Antibody variants against a Pseudomonas PilZ domain-containing protein

Target, a PilZ domain-containing protein from Pseudomonas: MSEHRKSFRIKITHDSFGECLGETRNLSPTGVYVQHPRLASLPKGAVVYGQVQDLPTGAPRVRMEVVTVDAEGIGLRYL

Starting antibody Fv: VH: QITLKESGPTLVKPTQTLTLTCTFSGFKLSTIYMGVSWIRQPPGKALEWLALIVANGRKTNNPSLKSRLTVTKDTSKNQVVLTMTNMDPVDTATYYCARFSVSTGFDYWGQGTLVTVSS VL: DIQMTQSPSSLSTSVGDRVTITCRASQGISSYLAWYQQKPGKAPKLLIYEASSLQSGVASRFSGSGSGTDFTFTISSLQPEDVATYFCQQERRSSPTFGQGTKLEIK

Computed backbone of the complex, before any changes:
């Protein structure tokens, strides 16, 4: 069963565009893949902030770098 | 205030090359998260996306038209230029440019310019 | 390409009525859908992005819902200034595609 697939909403922000609400995949201690097709327009090396949503304690706003780009979204590493 | 305006010829003969310029204000393409897209609308038909260019010069074209389209930018003039080769009467349409934003998509559009292709 | 089919193609109704327009995608697009208004002789105006998010400056009588393949656009109480063609647009793939539009008129 694949019923344990877990994704979180993540707010991707930058002063230039405001915010884009994506979905996490493969959240890990070193990075995260964020699914949203408009994020696929970002270049590798772009620096953004990400903040996971819907946590009871809240989450920090983390500076991240785009390391991969595909048609569905971006892979980010934490900075 | 964000504005975009299309300019160029309104009448083109078959086989000629169309060149349209989008002049915009209220944002800059030096901002790596913004882009300009070209979209056309034949009379009485659905809108058709043509191309996108983003600030770093990365481009995507509609694959059904890819060999006919060239999109370029001049960041200092706040302009984006569309070139479309080998025009045909079926290409008669209103041509729009629109801002692309990562947050909202095609959020601001120009008023459009009608291009008629006839002998 | 992902084809977008709108229903109905045209609609005539009265001021104050609730208007509902549907849009169906030929394959799943999650919530990556926008709605536009286009008045005669004017540029398209973005009303709703990401299926249900209202663009800044857009009246609250406009709303959208749905995910996957089936999407609904609603005007809660039709106003005279809402006479226009409305169309959806998918952005799930790098080549966005548009619905054919729904022409809305007042009786």
């Amino acid at each position: 069963m694949s019923e344990h697939r877990k994704s979180f909403r993540i707010k991707i922000t930058h002063d230039s565009f405001g915010e884009c609400l994506g979905e996490t995949r493969n959240l890990s201690p070193t990075g995260v893949y964020v699914q949203h097709p408009r994020l696929a327009s970002l270049p590798k090396g772009a620096v953004v902030y990400g903040q996971v949503q819907d946590l009871p304690t809240g989450a920090p706003r983390v500076r991240m770098e785009v390391v991969t780009v595909d048609a569905e979204g971006i892979g980010l590493r934490y900075l | 205030q964000i504005t975009l305006k299309e300019s160029g010829p309104t009448l083109v003969k078959p086989t000629q090359t169309l060149t349209l310029t989008c002049t915009f204000s209220g944002f800059k393409l030096s901002t790596i998260y913004m882009g300009v897209s070209w979209i056309r609308q034949p009379p009485g038909k659905a809108l058709e996306w043509l191309a996108l260019i983003v600030a770093n010069g990365r481009k995507t074209n509609n694959p059904s038209l890819k060999s006919r389209l060239t999109v370029t930018k001049d960041t200092s003039k706040n302009q984006v230029v569309l070139t479309m080769t080998n025009m045909d009467p079926v290409d008669t349409a209103t041509y729009y440019c629109a801002r692309f934003s990562v947050s909202t998509g095609f959020d601001y559009w120009g008023q459009g310019t009608l291009v008629t292709v006839s002998s | 390409d992902i084809q977008m089919t709108q229903s109905p193609s045209s609609l005539s109704t009265s001021v104050g009525d609730r208007v509902t327009i549907t849009c169906r995608a030929s394959q799943g697009i999650s919530s990556y859908l926008a709605w536009y208004q286009q008045k005669p002789g004017k540029a398209p105006k973005l009303l709703i992005y990401e299926a249900s998010s209202l663009q800044s400056g857009v009246a609250s009588r406009f709303s959208g819902s749905g995910s996957g393949t089936d999407f609904t656009f609603t005007i809660s109480s039709l106003q005279p200034e809402d006479v226009a063609t409305y169309f959806c647009q998918q952005e799930r793939r790098s080549s966005p595609t548009f619905g054919q539009g729904t022409k809305l008129e007042i009786k």

The site spans the target's P37 to S41 helix, strand residues including H14, F17, C20 and H36, and loop residues S16, L42, P43 and E72. Antibody residues are marked VH or VL and numbered sequentially along each chain; unmarked residues are the target's. Structures and binding effects alike are computed, not measured. Each round modifies the reference, the best design so far.

1. What does E to I at position 50 of VL do? This CDR-L2 glutamate forms a salt bridge with R38 and both touches and hydrogen-bonds to H36. Prediction: computed binding goes down, and the reference stays. No reliable pose emerges, but isoleucine can supply neither polar interaction, a likely cause.

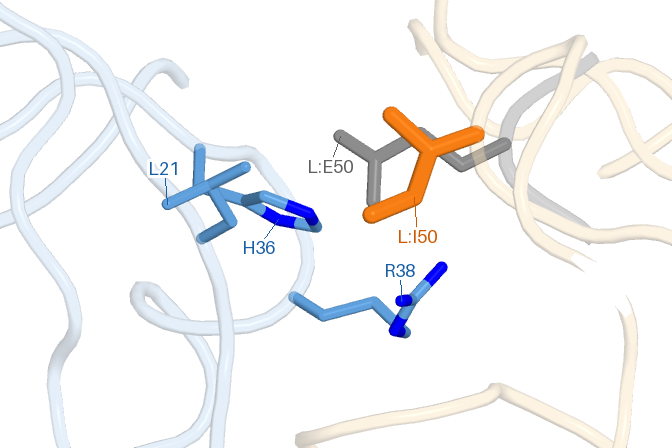
VL E to I at position 50, old side chain gray and new orange, with target L21, H36 and R38 in blue. Dashes in these pictures mark polar contacts in a single prediction; the discussion ignores those that don't recur across predictions.

2. What follows from Y to M at position 33 and T to I at position 104, both in VH? In CDR-H1, VH Y33 contacts H14, S16, F17, L42 and A46, hydrogen-bonding to H14 and the V47 backbone. In CDR-H3, VH T104 grazes R38. Prediction: predicted affinity falls sharply, so both are dropped. The pose is uncertain, and neither change can be blamed alone.

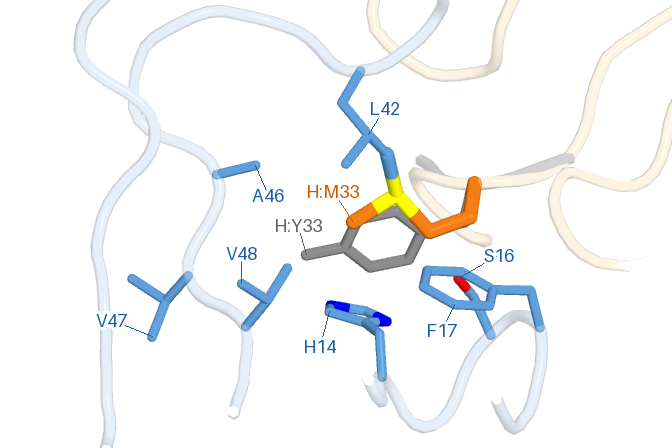
VH Y to M at position 33, near target H14, F17 and L42.

3. How does Y to W at position 32 of VL fare? This CDR-L1 tyrosine rests against H36 and P37. Prediction: computed binding holds about level, and tyrosine stays. Tryptophan also reaches E23 and Q35, and VL S30 gains a hydrogen bond to E23. Losing VH contacts with F17 and the V47 and S41 backbones may offset this.

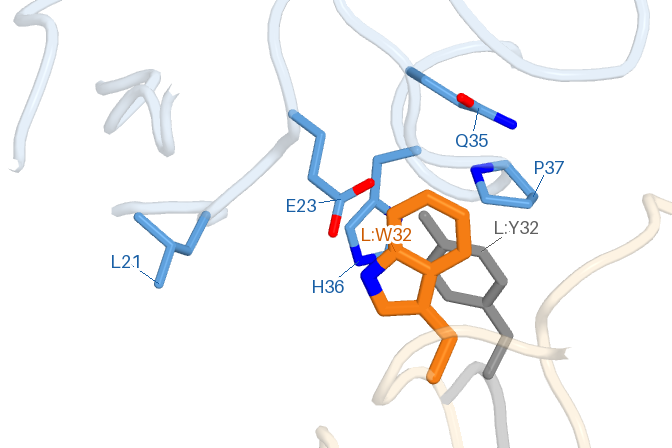
VL Y to W at position 32, near target E23, Q35, H36 and P37.

4. What about T to Q at position 104 of VH with E to Q at position 50 of VL? The threonine brushes R38, while the glutamate engages H36 and R38. Prediction: predicted affinity falls steeply, and neither is kept. There is no dependable pose. Glutamine can hydrogen-bond but lacks the charge that complements R38, though the VH change may also contribute.

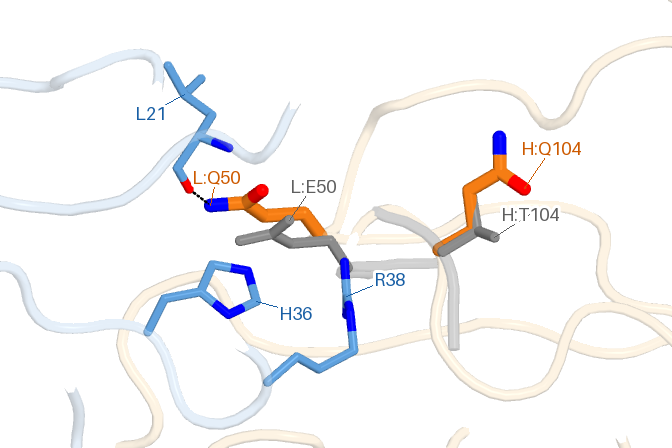
VL E to Q at position 50 and VH T to Q at position 104, near target H36 and R38.

5. What comes of V to T at position 102 of VH with Y to F at position 49 of VL? The CDR-H3 valine sits against F17, C20 and L42, its backbone hydrogen-bonded to R38. The framework tyrosine only skims R38. Prediction: computed binding goes far down, and both are discarded. The pose is unresolved. A hydroxyl may suit the valine's nonpolar patch poorly, but the two effects cannot be separated.

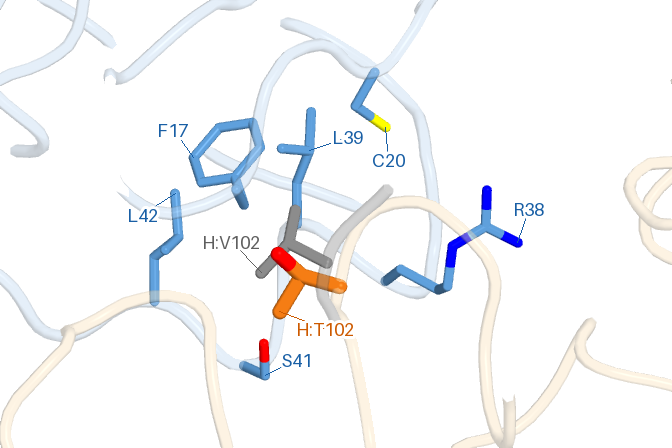
VH V to T at position 102, overlaid on the reference pose near target F17, C20 and L42.

6. How does E to L at position 50 of VL compare? The glutamate's partners remain H36 and R38. Prediction: a large fall in predicted affinity leaves the reference in place. No clear pose results. Leucine, like isoleucine, is uncharged and nonpolar, which again suggests that this spot favors an acid.

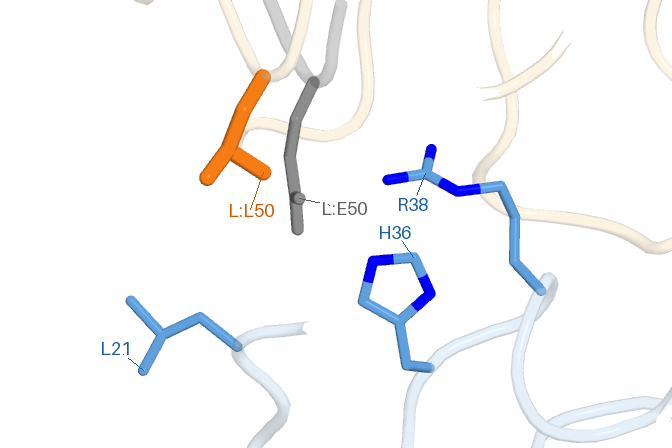
VL E to L at position 50, near target L21, H36 and R38.

7. What happens with S to Y at position 103 of VH? This CDR-H3 serine touches F17 and hydrogen-bonds to that residue's backbone, while its own backbone bonds to R38. Prediction: computed binding goes down sharply, so serine stays. The model cannot place the variant reliably; a bulky ring may not fit so close to the target backbone.

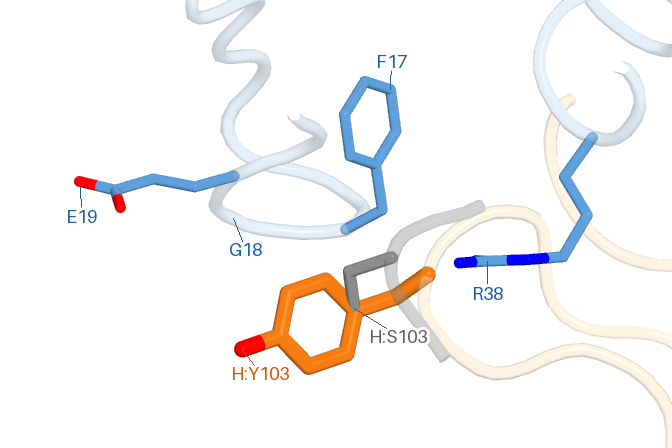
VH S to Y at position 103, near target F17, G18, E19 and R38.

8. What do A to S at position 55 and N to E at position 56 of VH do? In CDR-H2, the alanine has no consistent partner and the asparagine lies against P43. Prediction: predicted affinity rises, and both changes enter the reference. VH S55 has no consistent partner either, VH E56 still meets P43, and VH Y33 loses its H14 hydrogen bond and S16 contact. These contacts do not explain the gain, and neither change earns sole credit.

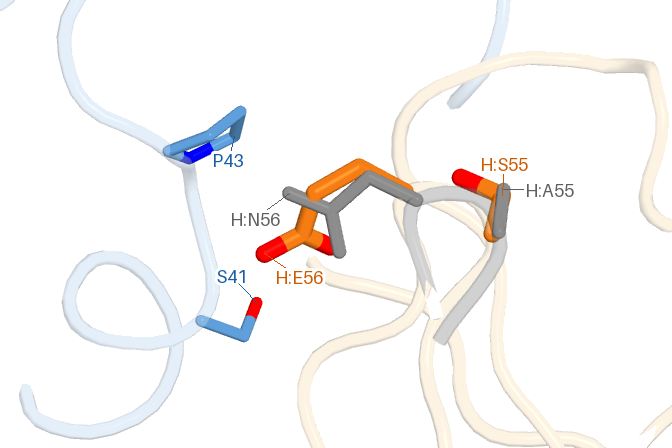
VH A to S at position 55 and N to E at position 56, near target S41 and P43.

9. How does S to Y at position 103 of VH fare in this new reference? The serine still bonds to F17 and R38. Prediction: predicted affinity falls a long way, and the change is dropped. With no trustworthy pose, crowding remains only a plausible explanation.

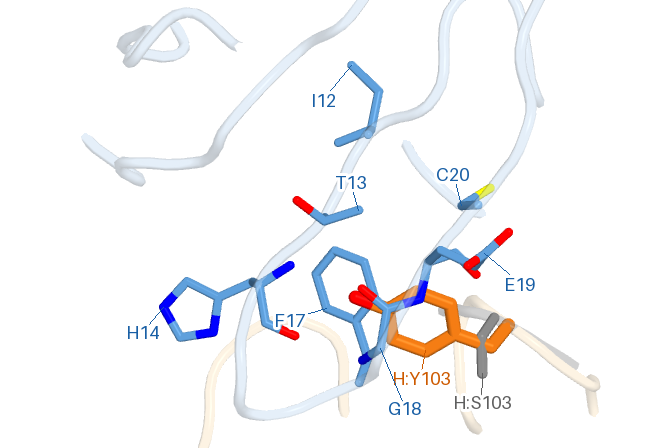
VH S to Y at position 103, overlaid on the reference pose near target H14, F17 and C20.

10. What about S to V at position 103 of VH, replacing the same link to F17 and R38? Prediction: computed binding goes down heavily, and serine remains. The pose is unsettled. Valine is much smaller than tyrosine, but its branching and missing hydroxyl probably still disturb the fit against the F17 backbone.

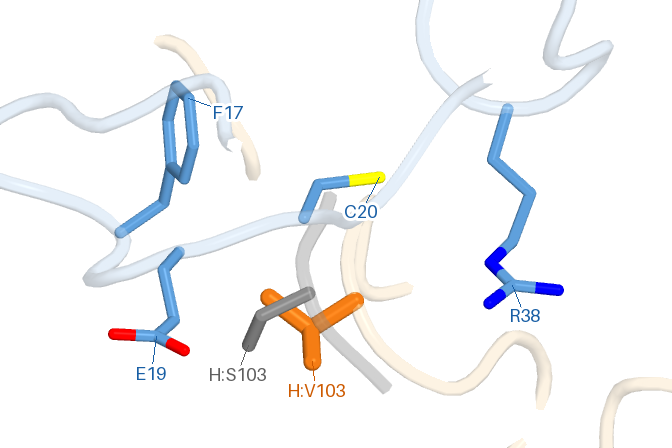
VH S to V at position 103, near target F17, E19, C20 and R38.

11. What results from T to E at position 104 of VH with E to V at position 50 of VL? The threonine lightly touches R38; the glutamate pairs with R38 and hydrogen-bonds to H36. Prediction: predicted affinity falls greatly, and neither carries forward. No firm pose emerges. The new acid apparently cannot replace the lost one, and may itself be disruptive.

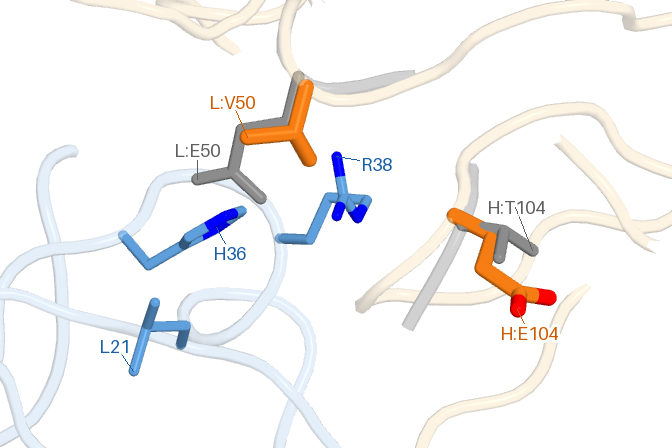
VL E to V at position 50 and VH T to E at position 104, overlaid on the reference pose near target H36 and R38.

12. What does V to D at position 102 of VH do? The valine now contacts F17 and C20, its backbone bonded to R38. Prediction: computed binding goes far down, so valine stays. Although the pose is uncertain, burying a charge against a nonpolar patch is probably costly, consistent with round 5.

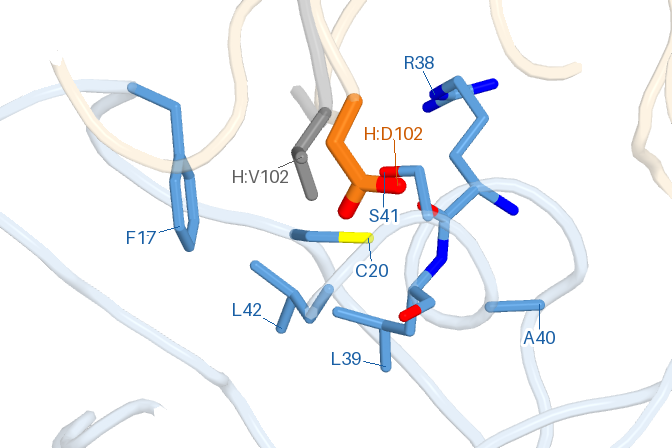
VH V to D at position 102, overlaid on the reference pose near target F17, C20 and R38.

13. How does G to D at position 57 of VH fare? This CDR-H2 glycine makes no lasting target contact. Prediction: computed binding goes up, and aspartate joins the reference. It makes no lasting contact either. VH I32 now meets P43 and A46, and VH Y33 regains S16, while VH Y33 and VH E56 leave P43. The benefit may be indirect, through repositioned loops.

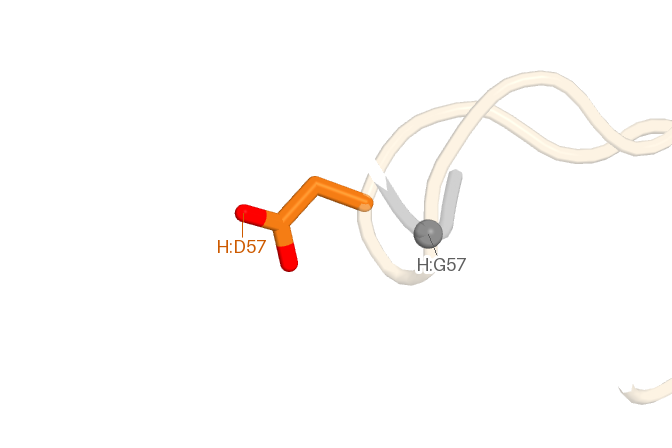
VH G to D at position 57, the earlier binder overlaid on the new pose, with no target residue close enough to draw.

14. What does S to Y at position 103 of VH do with that aspartate present? The serine retains its bonds to F17 and R38. Prediction: once more predicted affinity falls steeply, and the reference stands. No reliable pose appears, and the CDR-H2 changes seem not to make room for the ring.

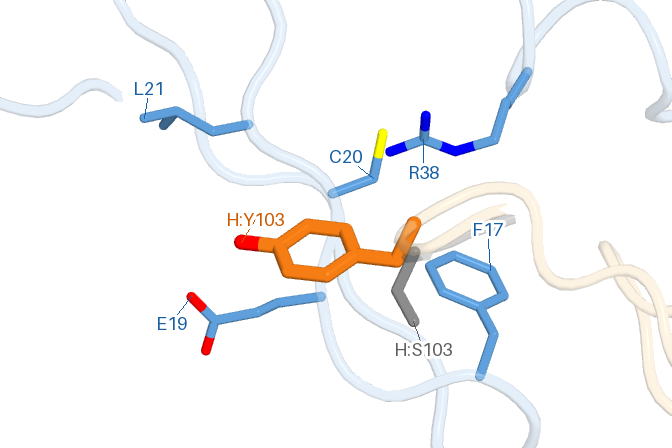
VH S to Y at position 103, overlaid on the reference pose near target F17, E19 and R38.

15. What comes of Y to G at position 33 of VH? The tyrosine contacts H14, S16, F17, L42, A46 and V47, and hydrogen-bonds to the V47 backbone. Prediction: predicted affinity rises greatly, making this the reference. Glycine only grazes F17 and L42. VH I32 gains contact with H14 and VH V102 with R38, while packing is lost between VH R58 and P43, VH V102 and L39, and VH S103 and F17. Removing the ring may let neighboring residues settle better, which the bulkier methionine in round 2 need not have allowed.

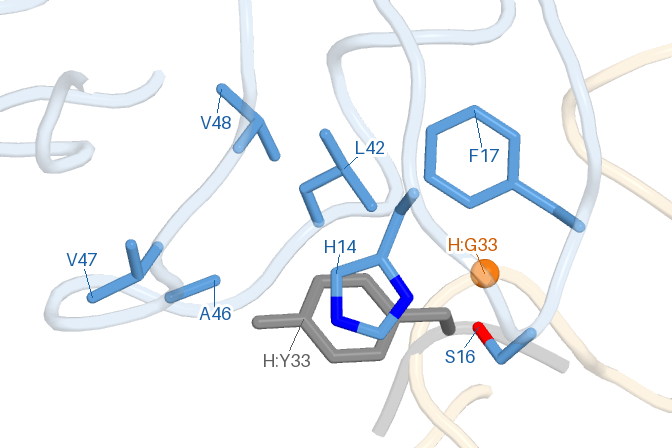
VH Y to G at position 33, near target H14, F17, L42 and V47.

The best design overall carries VH G33, S55, E56 and D57, with predicted affinity far above the start: VH: QITLKESGPTLVKPTQTLTLTCTFSGFKLSTIGMGVSWIRQPPGKALEWLALIVSEDRKTNNPSLKSRLTVTKDTSKNQVVLTMTNMDPVDTATYYCARFSVSTGFDYWGQGTLVTVSS VL: DIQMTQSPSSLSTSVGDRVTITCRASQGISSYLAWYQQKPGKAPKLLIYEASSLQSGVASRFSGSGSGTDFTFTISSLQPEDVATYFCQQERRSSPTFGQGTKLEIK

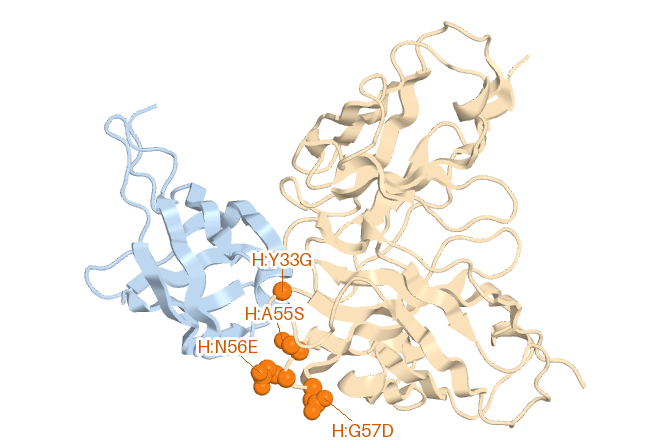
The final complex, target pale blue and binder pale orange, with side chains that differ from the start as orange spheres.

The predictions favor a binder that surrounds R38, with acids at VL 50 and VL 91, an aromatic ring at VH 100, and backbone hydrogen bonds from VH 102 and VH 103. VL E50 also engages R9 and H36. They favor nonpolar valine at VH 102, against F17, C20 and L42, and small, polar serine at VH 103. Further modelled contacts, never varied here, come from VH T31, I32 and M34 near H14 to F17, VH R58 along the A40 to L42 backbone, and VL R92 and R93 at E72.

Glycine is preferred to tyrosine at VH 33, despite touching less, and serine, glutamate and aspartate are favored at VH 55 to 57. VL 32 accepts tyrosine or tryptophan. The predictions argue against removing the VL 50 acid, placing an acid at VH 102, or enlarging VH 103. Changes at VH 104 appear only in unfavorable pairs, so that position's own preference remains unknown.